Scientist: The target is Stage 0 sporulation protein A homolog: MKTILYVDDNPLDIELTLEAIKENQILNPIIVANDGLEALAYLKSEGIYAKRKPGNPCMVLLDLKMPRMDGLEFLAIVKKAENYKRIPVILLTSSREESDLIKGYNLGVNAYVVKPLDFLALIEVVKQIGIFWAIINELPSE

The starting antibody Fv is: VH: QITLKESGPTLVKPTQTLTLTCTFSGFFNKRGKNIISWIRQPPGKALEWLASIDDDDDKYYNPSLKSRLTVTKDTSKNQVVLTMTNMDPVDTATYYCAREVDHAFLYWGQGTLVTVSS VL: DIQMTQSPSSLSTSVGDRVTITCRASQDIDDRKAWYQQKPGKAPKLLIYDATKSMSGVASRFSGSGSGTDFTFTISSLQPEDVATYFCQQAYSSSPTFGQGTKLEIK

A model of the two together, with the target as the first chain:
């Protein structure tokens, strides 16, 4: 699927990230999950997602700090599951310093991006990890 | 990008009621509540939050001014209306509407100066 | 209400200098601090939210730090276009309140 699963509980970060994506004509469907439990329910097609069409998102944008199931807990579950471990994961961090620190933990993620996410940062990352083909984009008219 | 614009009278006499309209447009997060807030600033002074209204028509007022304030919305017109009764010269200020997310004010209108004098 | 005590009330310094503005909350507000820049005749502009996070397009010389009750806003190297009044705000309660402001000027 070309759906982006965005896992974040911060309303300000979510508002800014969704604005950046929409203003730059990225047309991919975006599912926002506010914690790791909701994100897992989406992947498993359970709960409020029980009727969704099966299939993995093309990528996960994942914040680590969340109230019920944090990003590390979610990531550990996903990376152990055969059905989900190959899903590209982009960690969202609060600063470049945090990104450098977290890289030392070898979390098995594909990339790191500082929040709030902007269009250029997203495109650079998806090109770097080889999934730019999944981005649905409409060029602005001149 | 979200835009907001305030409209209404620029001169009001003491004891009159002020009515201001905020017209807004742009992207809104479908999973969260879209909150529009009113903030004022007397010339050369600090900002003061007045009122907020969300998508569920829940209303929040500054406790020190609550008896004078009413906020309403018309979702069909993308408008929020503030009324403030019994205006006094000390209420002279620039009045802003803003997009509120999680109690912070991300995007602001240009503001409208309201002068209260005889 | 949660009171924001901002210091200094005004500051005059030179281009290239480091500027530090502090804001103290009357109670613990976790990391729920916002910082705004307001140029004369303009609306405030949100620069920093959640104490440390920069809005998109905000220059890297602007930063925020702190948690609990004591918060700091820093301009690492003052530029001429940074002349403005700066306000802190607590975003912790449903009744947001602002600091008194710091008027920043160039010598």
């Amino acid at each position: 699927m070309k759906t982006i699963l965005y896992v974040d509980d911060n309303p300000l970060d979510i508002e800014l990230t969704l604005e950046a994506i929409k203003e730059n004509q990225i047309l991919n469907p975006i599912i926002v999950a506010n914690d790791g439990l909701e994100a897992l329910a989406y992947l498993k097609s359970e709960g409020i997602y029980a009727k969704r069409k099966p299939g993995n998102p093309c990528m996960v944008l994942l914040d680590l700090k969340m109230p019920r199931m944090d990003g590390l807990e979610f990531l550990a579950i996903v990376k152990k599951a055969e059905n989900y471990k190959r899903i590209p994961v982009i960690l969202l961090t609060s600063s470049r310093e945090e990104s450098d620190l977290i890289k030392g933990y070898n979390l098995g993620v594909n990339a790191y991006v500082v929040k709030p996410l902007d269009f250029l940062a997203l495109i650079e990352v998806v090109k770097q990890i080889g999934i730019f083909w999944a981005i649905i984009n409409e060029l602005p008219s001149e | 990008q979200i835009t907001l614009k305030e409209s209404g009278p620029t001169l009001v006499k003491p004891t009159q009621t002020l009515t201001l309209t905020c017209t807004f447009s742009g992207f809104f997060n479908k999973r969260g509540k879209n909150i529009i807030s009113w903030i004022r600033q007397p010339p050369g002074k600090a900002l003061e939050w007045l009122a907020s209204i969300d998508d569920d028509d829940d209303k929040y007022y500054n406790p020190s001014l609550k008896s004078r304030l009413t906020v309403t919305k018309d979702t069909s017109k993308n408008q929020v209306v503030l009324t403030m009764t019994n205006m006094d010269p000390v209420d002279t200020a620039t009045y802003y509407c803003a997009r509120e997310v999680d109690h912070a004010f991300l995007y602001w209108g240009q503001g409208t100066l309201v002068t209260v004098s005889s | 209400d949660i009171q924001m005590t901002q210091s200094p009330s005004s500051l005059s310094t030179s281009v290239g200098d480091r500027v530090t503005i502090t804001c103290r909350a009357s109670q613990d507000i976790d990391d729920r601090k916002a910082w705004y820049q307001q140029k004369p005749g303009k609306a405030p502009k949100l620069l920093i939210y959640d104490a440390t996070k920069s809005m998109s397009g905000v220059a890297s010389r602007f930063s925020g730090s702190g948690s609990g009750t004591d918060f700091t806003f820093t301009i690492s190297s003052l530029q001429p276009e940074d002349v403005a009044t700066y306000f802190c705000q607590q975003a912790y309660s449903s009744s947001p309140t602002f600091g008194q402001g710091t008027k920043l000027e160039i010598k």

Colleague: All the structures and effects we discuss are computed, not measured in experiments.

Scientist: Numbering each chain sequentially, take heavy-chain Arg99→Gly in CDR-H3. The arginine forms a salt bridge with target Glu15. What happens?

Colleague: The variant is predicted to bind more weakly, so the starting sequence remains the working design. No reliable pose emerges, but glycine cannot form that bridge and may also loosen the loop.

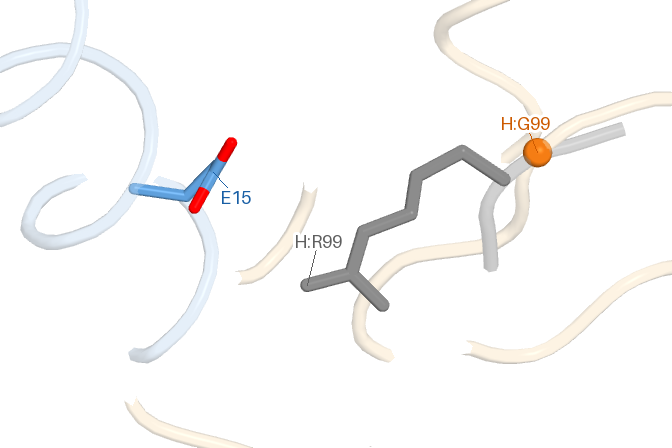
Heavy-chain Arg99→Gly beside target Glu15, with the old side chain gray, the new one orange and the target's residues blue. The close-ups each come from a single predicted structure, whose polar contacts are dashed; the discussion ignores those that don't recur across predictions.

Scientist: Heavy-chain Arg31, in CDR-H1, forms a salt bridge with target Glu38, rests against target Val32 and hydrogen-bonds to its backbone. What about Arg31→Ser?

Colleague: Predicted binding is about the same, and arginine stays. Serine keeps only the packing against target Val32, which suggests that arginine's polar contacts bring little net benefit here.

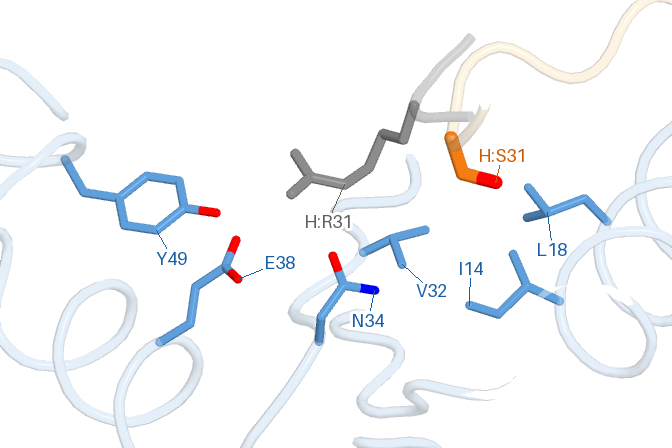
Heavy-chain Arg31→Ser with nearby target residues, including Val32 and Glu38.

Scientist: In the same loop, heavy-chain Asn29 grazes target Ile14, Glu15 and Leu18. How does Asn29→Val fare?

Colleague: The predicted effect is neutral, so the mutation is not kept. Valine settles against target Glu15 and Leu18, but that closer contact apparently adds little.

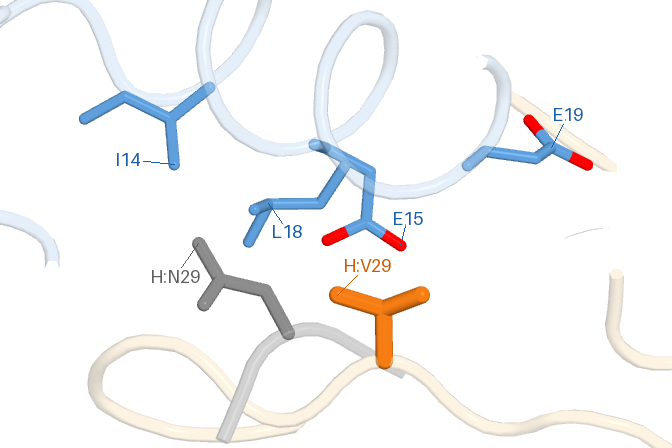
Heavy-chain Asn29→Val with target Ile14, Glu15, Leu18 and Glu19.

Scientist: And light-chain Arg32→Met in CDR-L1? That arginine only brushes target Leu12.

Colleague: The modelled interface deteriorates, and we keep arginine. The variant's placement is uncertain, and so faint an original contact does not explain the loss.

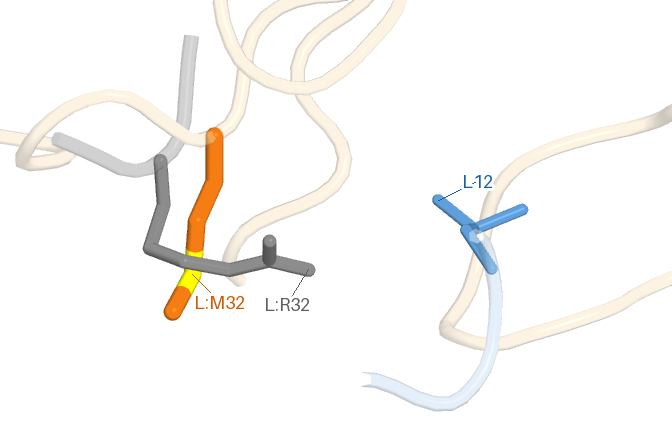
Light-chain Arg32→Met beside target Leu12.

Scientist: Light-chain Lys53, in CDR-L2, makes a salt bridge with target Asp13 but sits near the like charge of target Lys115. What does Lys53→Tyr do?

Colleague: That variant is predicted to bind far more weakly and is set aside. There is no dependable model of its contacts. Pairing with target Asp13 probably matters more than relieving any repulsion from the neighboring lysine.

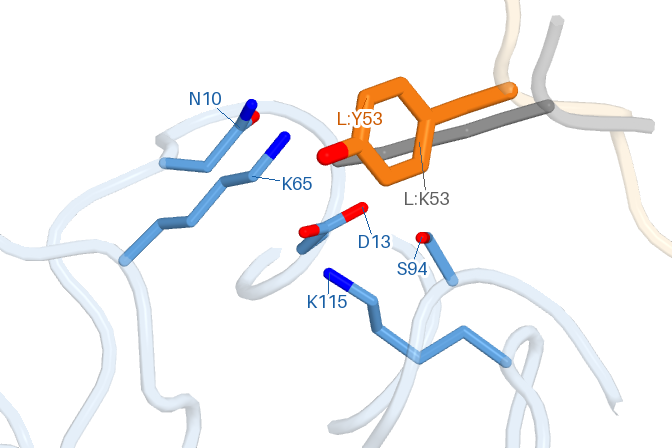
Light-chain Lys53→Tyr among target residues including Asn10, Asp13 and Lys115.

Scientist: Back to heavy-chain Arg31, with its contacts to target Val32 and Glu38. What comes of Arg31→Tyr?

Colleague: The modelled interface improves, and this becomes the working design. Tyrosine lies against target Leu18, Ile30 and Val32 and hydrogen-bonds to the backbone of Ile30. An aromatic ring with a polar tip seems to suit this hydrophobic patch and its accessible backbone better than charged arginine or small serine.

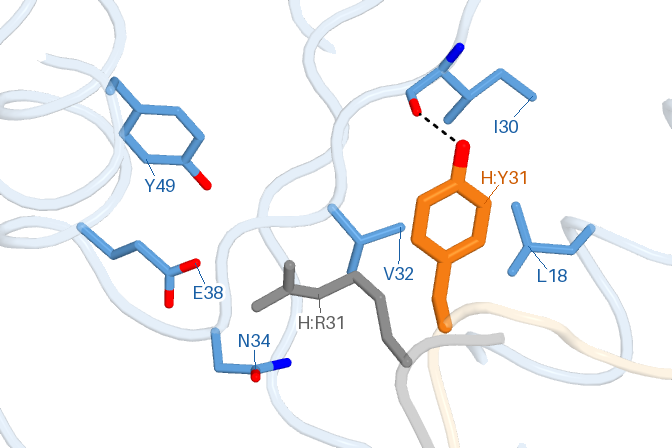
Heavy-chain Arg31→Tyr with target residues including Leu18, Ile30, Val32 and Glu38.

Scientist: Light-chain Ser54, in CDR-L2, makes glancing contact with target Pro116. What if we add Ser54→Leu?

Colleague: Predicted binding is essentially unchanged, so serine remains. Leucine also just skims that proline, so the position is probably too peripheral for extra hydrophobic bulk to be buried.

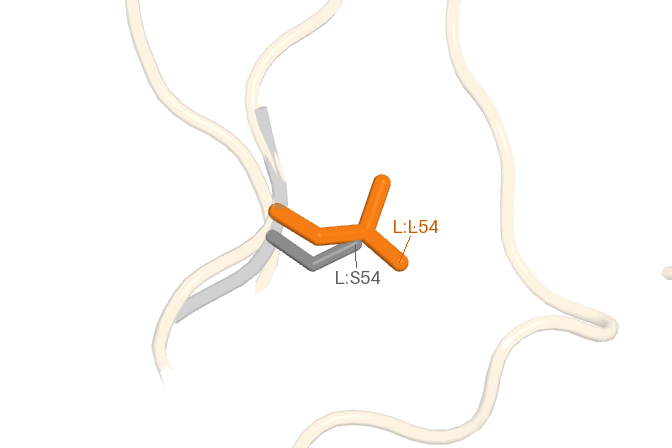
Light-chain Ser54→Leu, with no target residue close enough to be drawn.

Scientist: Light-chain Tyr49 is a framework residue that touches target Leu12 and Leu16 and hydrogen-bonds to target Asp13. How does Tyr49→Ala compare?

Colleague: The predicted effect is strongly negative, and tyrosine stays. The complex cannot be modelled with confidence. Alanine has neither a ring to cover the leucines nor a hydroxyl for the aspartate, so it likely gives up both interactions.

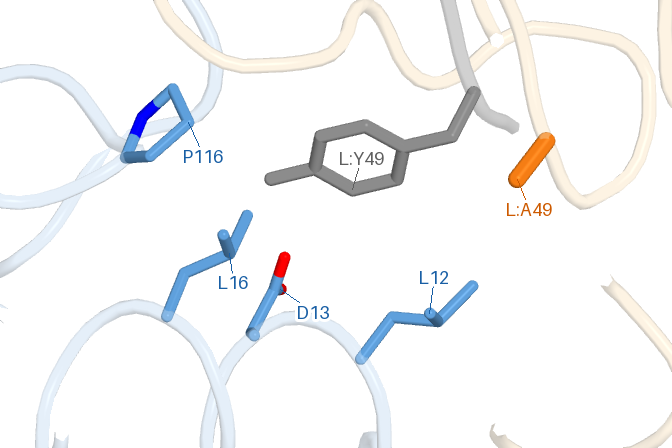
Light-chain Tyr49→Ala with target Leu12, Asp13, Leu16 and Pro116.

Scientist: Heavy-chain Val101, in CDR-H3, nestles against target Pro11, Leu12 and Glu15. What about Val101→Ile?

Colleague: It is predicted to bind more weakly, so we retain valine. Isoleucine touches the same residues, while a hydrogen bond from the backbone of heavy-chain Gln1 to target Glu23 disappears. Perhaps the added bulk shifts how the antibody sits.

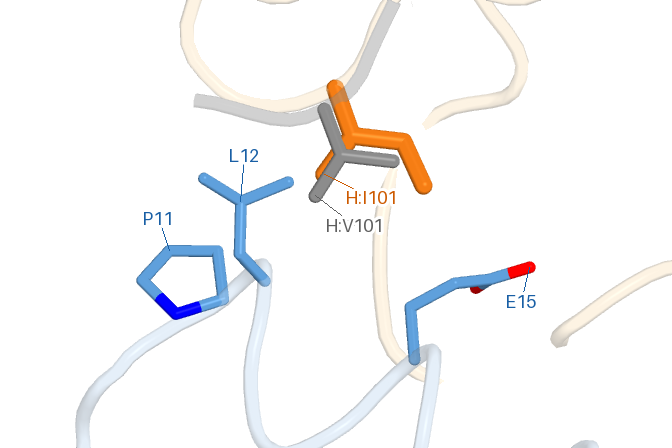
Heavy-chain Val101→Ile beside target Pro11, Leu12 and Glu15.

Scientist: Also in CDR-H3, heavy-chain Tyr107 leans on target Glu19 and hydrogen-bonds to it. What follows from Tyr107→Phe?

Colleague: The modelled interface deteriorates sharply, and the mutation is dropped. No trustworthy pose is available, but phenylalanine lacks only the hydroxyl, which points to that hydrogen bond being important.

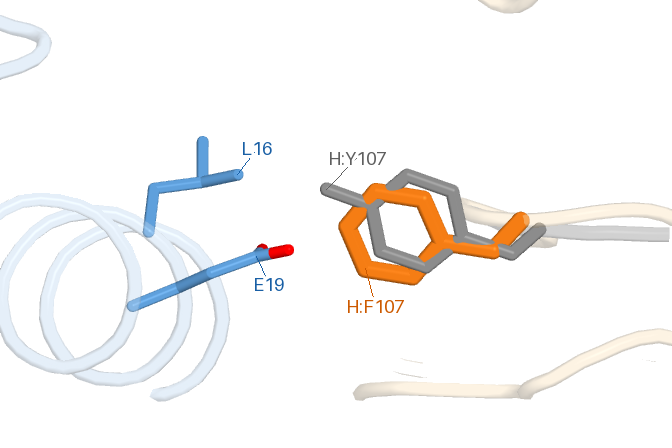
Heavy-chain Tyr107→Phe with target Leu16 and Glu19.

Scientist: And heavy-chain Tyr107→Asp, replacing the same partner of target Glu19?

Colleague: The predicted effect is negative, so tyrosine again stays. Aspartate makes no lasting target contact. Heavy-chain Arg99 gains a salt bridge with target Glu19, while heavy-chain Gln1 loses its contacts with target Glu19 and Glu23. Both replacements remove tyrosine's hydrogen-bond donor, the likely common cost. The new bridge may soften the loss here.

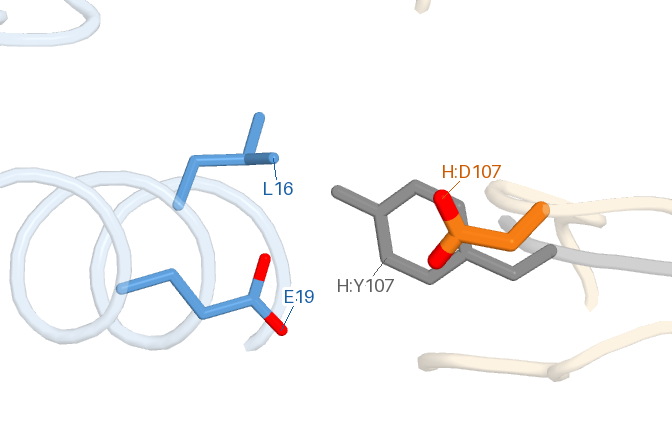
Heavy-chain Tyr107→Asp with target Leu16 and Glu19.

Scientist: Return to light-chain Lys53, paired with target Asp13 and close to target Lys115. How does Lys53→Arg do?

Colleague: The modelled interface holds about level, and lysine is retained. Arginine has the same salt bridge and the same like-charged neighbor. Together with the tyrosine variant, this suggests that positive charge matters more here than which residue supplies it.

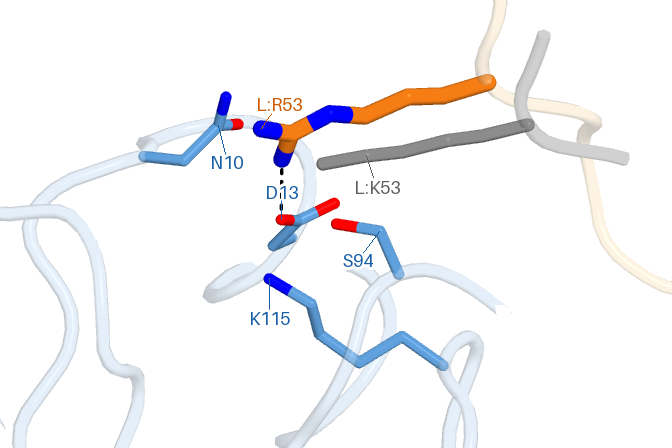
Light-chain Lys53→Arg with target Asn10, Asp13, Ser94 and Lys115.

Scientist: Heavy-chain Gly32, in CDR-H1, has no consistent contact with the target. What is the effect of Gly32→Asn?

Colleague: The variant is predicted to bind more tightly, so the mutation joins heavy-chain Tyr31 in the working design. Asparagine touches target Pro11 and hydrogen-bonds both to its backbone and to target Glu15. Nearby, heavy-chain Asn29 gains packing against target Leu18, and heavy-chain Tyr31 gains a hydrogen bond to the backbone of target Val32, although heavy-chain Gln1 no longer rests on target Glu19. The amide probably helps by reaching polar groups that glycine cannot, and it may steady the loop.

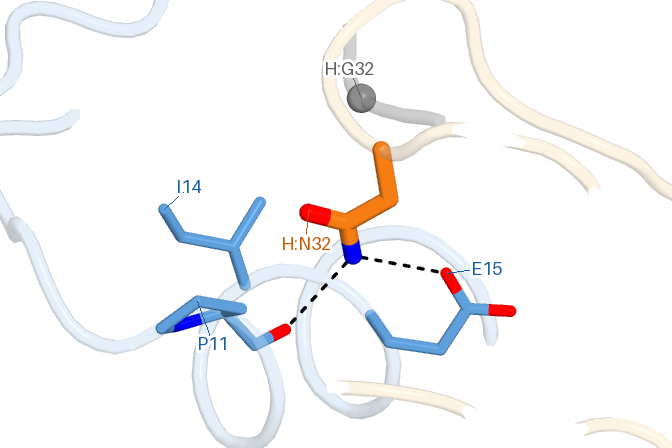
Heavy-chain Gly32→Asn with target Pro11, Ile14 and Glu15.

Scientist: Heavy-chain Ala104, in CDR-H3, sits against target Leu12. What happens with Ala104→Thr?

Colleague: The predicted effect is positive, and threonine enters the working design. It touches the same leucine, so the contacts alone do not explain the gain. Its branched side chain may fill the space more snugly.

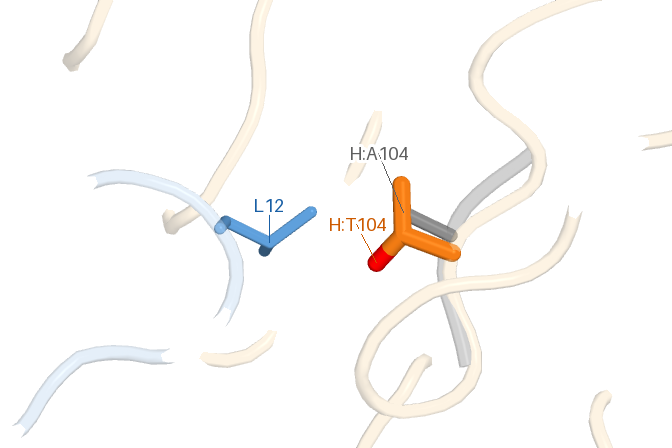
Heavy-chain Ala104→Thr beside target Leu12.

Scientist: Light-chain Asp50, in CDR-L2, hydrogen-bonds to target Asn10. What about Asp50→Phe?

Colleague: The modelled interface deteriorates, so aspartate stays. Phenylalanine lies against target Asn10 and Leu12 without that bond, and the backbone of heavy-chain Gln1 gains a hydrogen bond to target Glu19. These contacts apparently do not make up for depriving the asparagine of a polar partner.

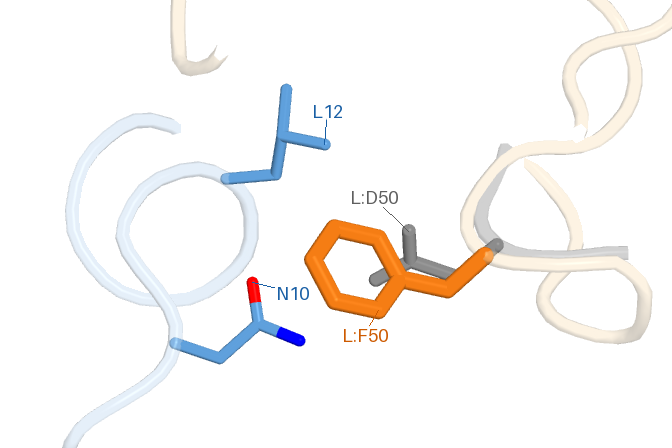
Light-chain Asp50→Phe with target Asn10 and Leu12.

Scientist: Which design ranks best overall?

Colleague: The one carrying heavy-chain Arg31→Tyr, Gly32→Asn and Ala104→Thr, with the light chain unchanged. It is predicted to bind far more tightly than the starting design, and its interface is modelled with confidence. Its sequence is: VH: QITLKESGPTLVKPTQTLTLTCTFSGFFNKYNKNIISWIRQPPGKALEWLASIDDDDDKYYNPSLKSRLTVTKDTSKNQVVLTMTNMDPVDTATYYCAREVDHTFLYWGQGTLVTVSS VL: DIQMTQSPSSLSTSVGDRVTITCRASQDIDDRKAWYQQKPGKAPKLLIYDATKSMSGVASRFSGSGSGTDFTFTISSLQPEDVATYFCQQAYSSSPTFGQGTKLEIK

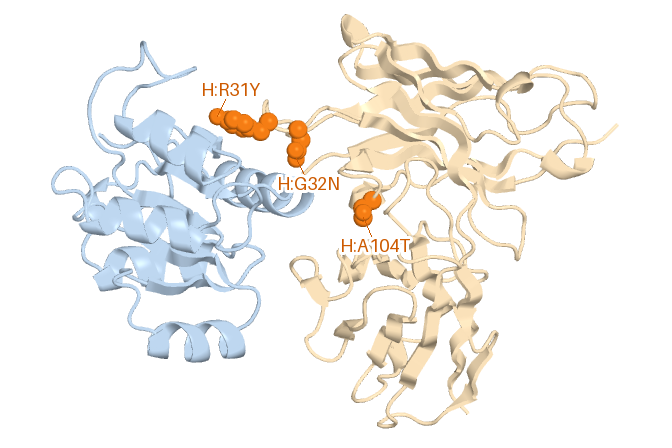
The whole final complex, with the target pale blue, the binder pale orange and side chains that differ from the start as orange spheres.

Scientist: So what does this target want from a binder?

Colleague: The predictions favor covering the helical surface around target Pro11, Leu12, Leu16 and Leu18 while giving its polar neighbors partners. That means positive side chains at heavy-chain 99 for target Glu15 and at light-chain 53 for target Asp13, where lysine and arginine do about equally well. It also means tyrosines that both pack and hydrogen-bond, at heavy-chain 107 for target Glu19 and at light-chain 49 for target Asp13 and the nearby leucines. Light-chain Asp50 supplies the partner for target Asn10.

In CDR-H1, they favor heavy-chain Tyr31 against the target strand bearing Ile30 and Val32, and heavy-chain Asn32 bonding to target Pro11 and Glu15. Around target Leu12, they prefer compact branched residues, heavy-chain Val101 and Thr104. Heavy-chain Phe27 and Leu106 and light-chain Met55 also provide packing, though no variant tests them.

The predictions argue against removing the charges or hydrogen-bonding groups facing target Asn10, Asp13, Glu15 and Glu19, enlarging heavy-chain Val101 to isoleucine, or swapping light-chain Arg32 for methionine. A more hydrophobic side chain at heavy-chain 29 or light-chain 54 brings no predicted gain.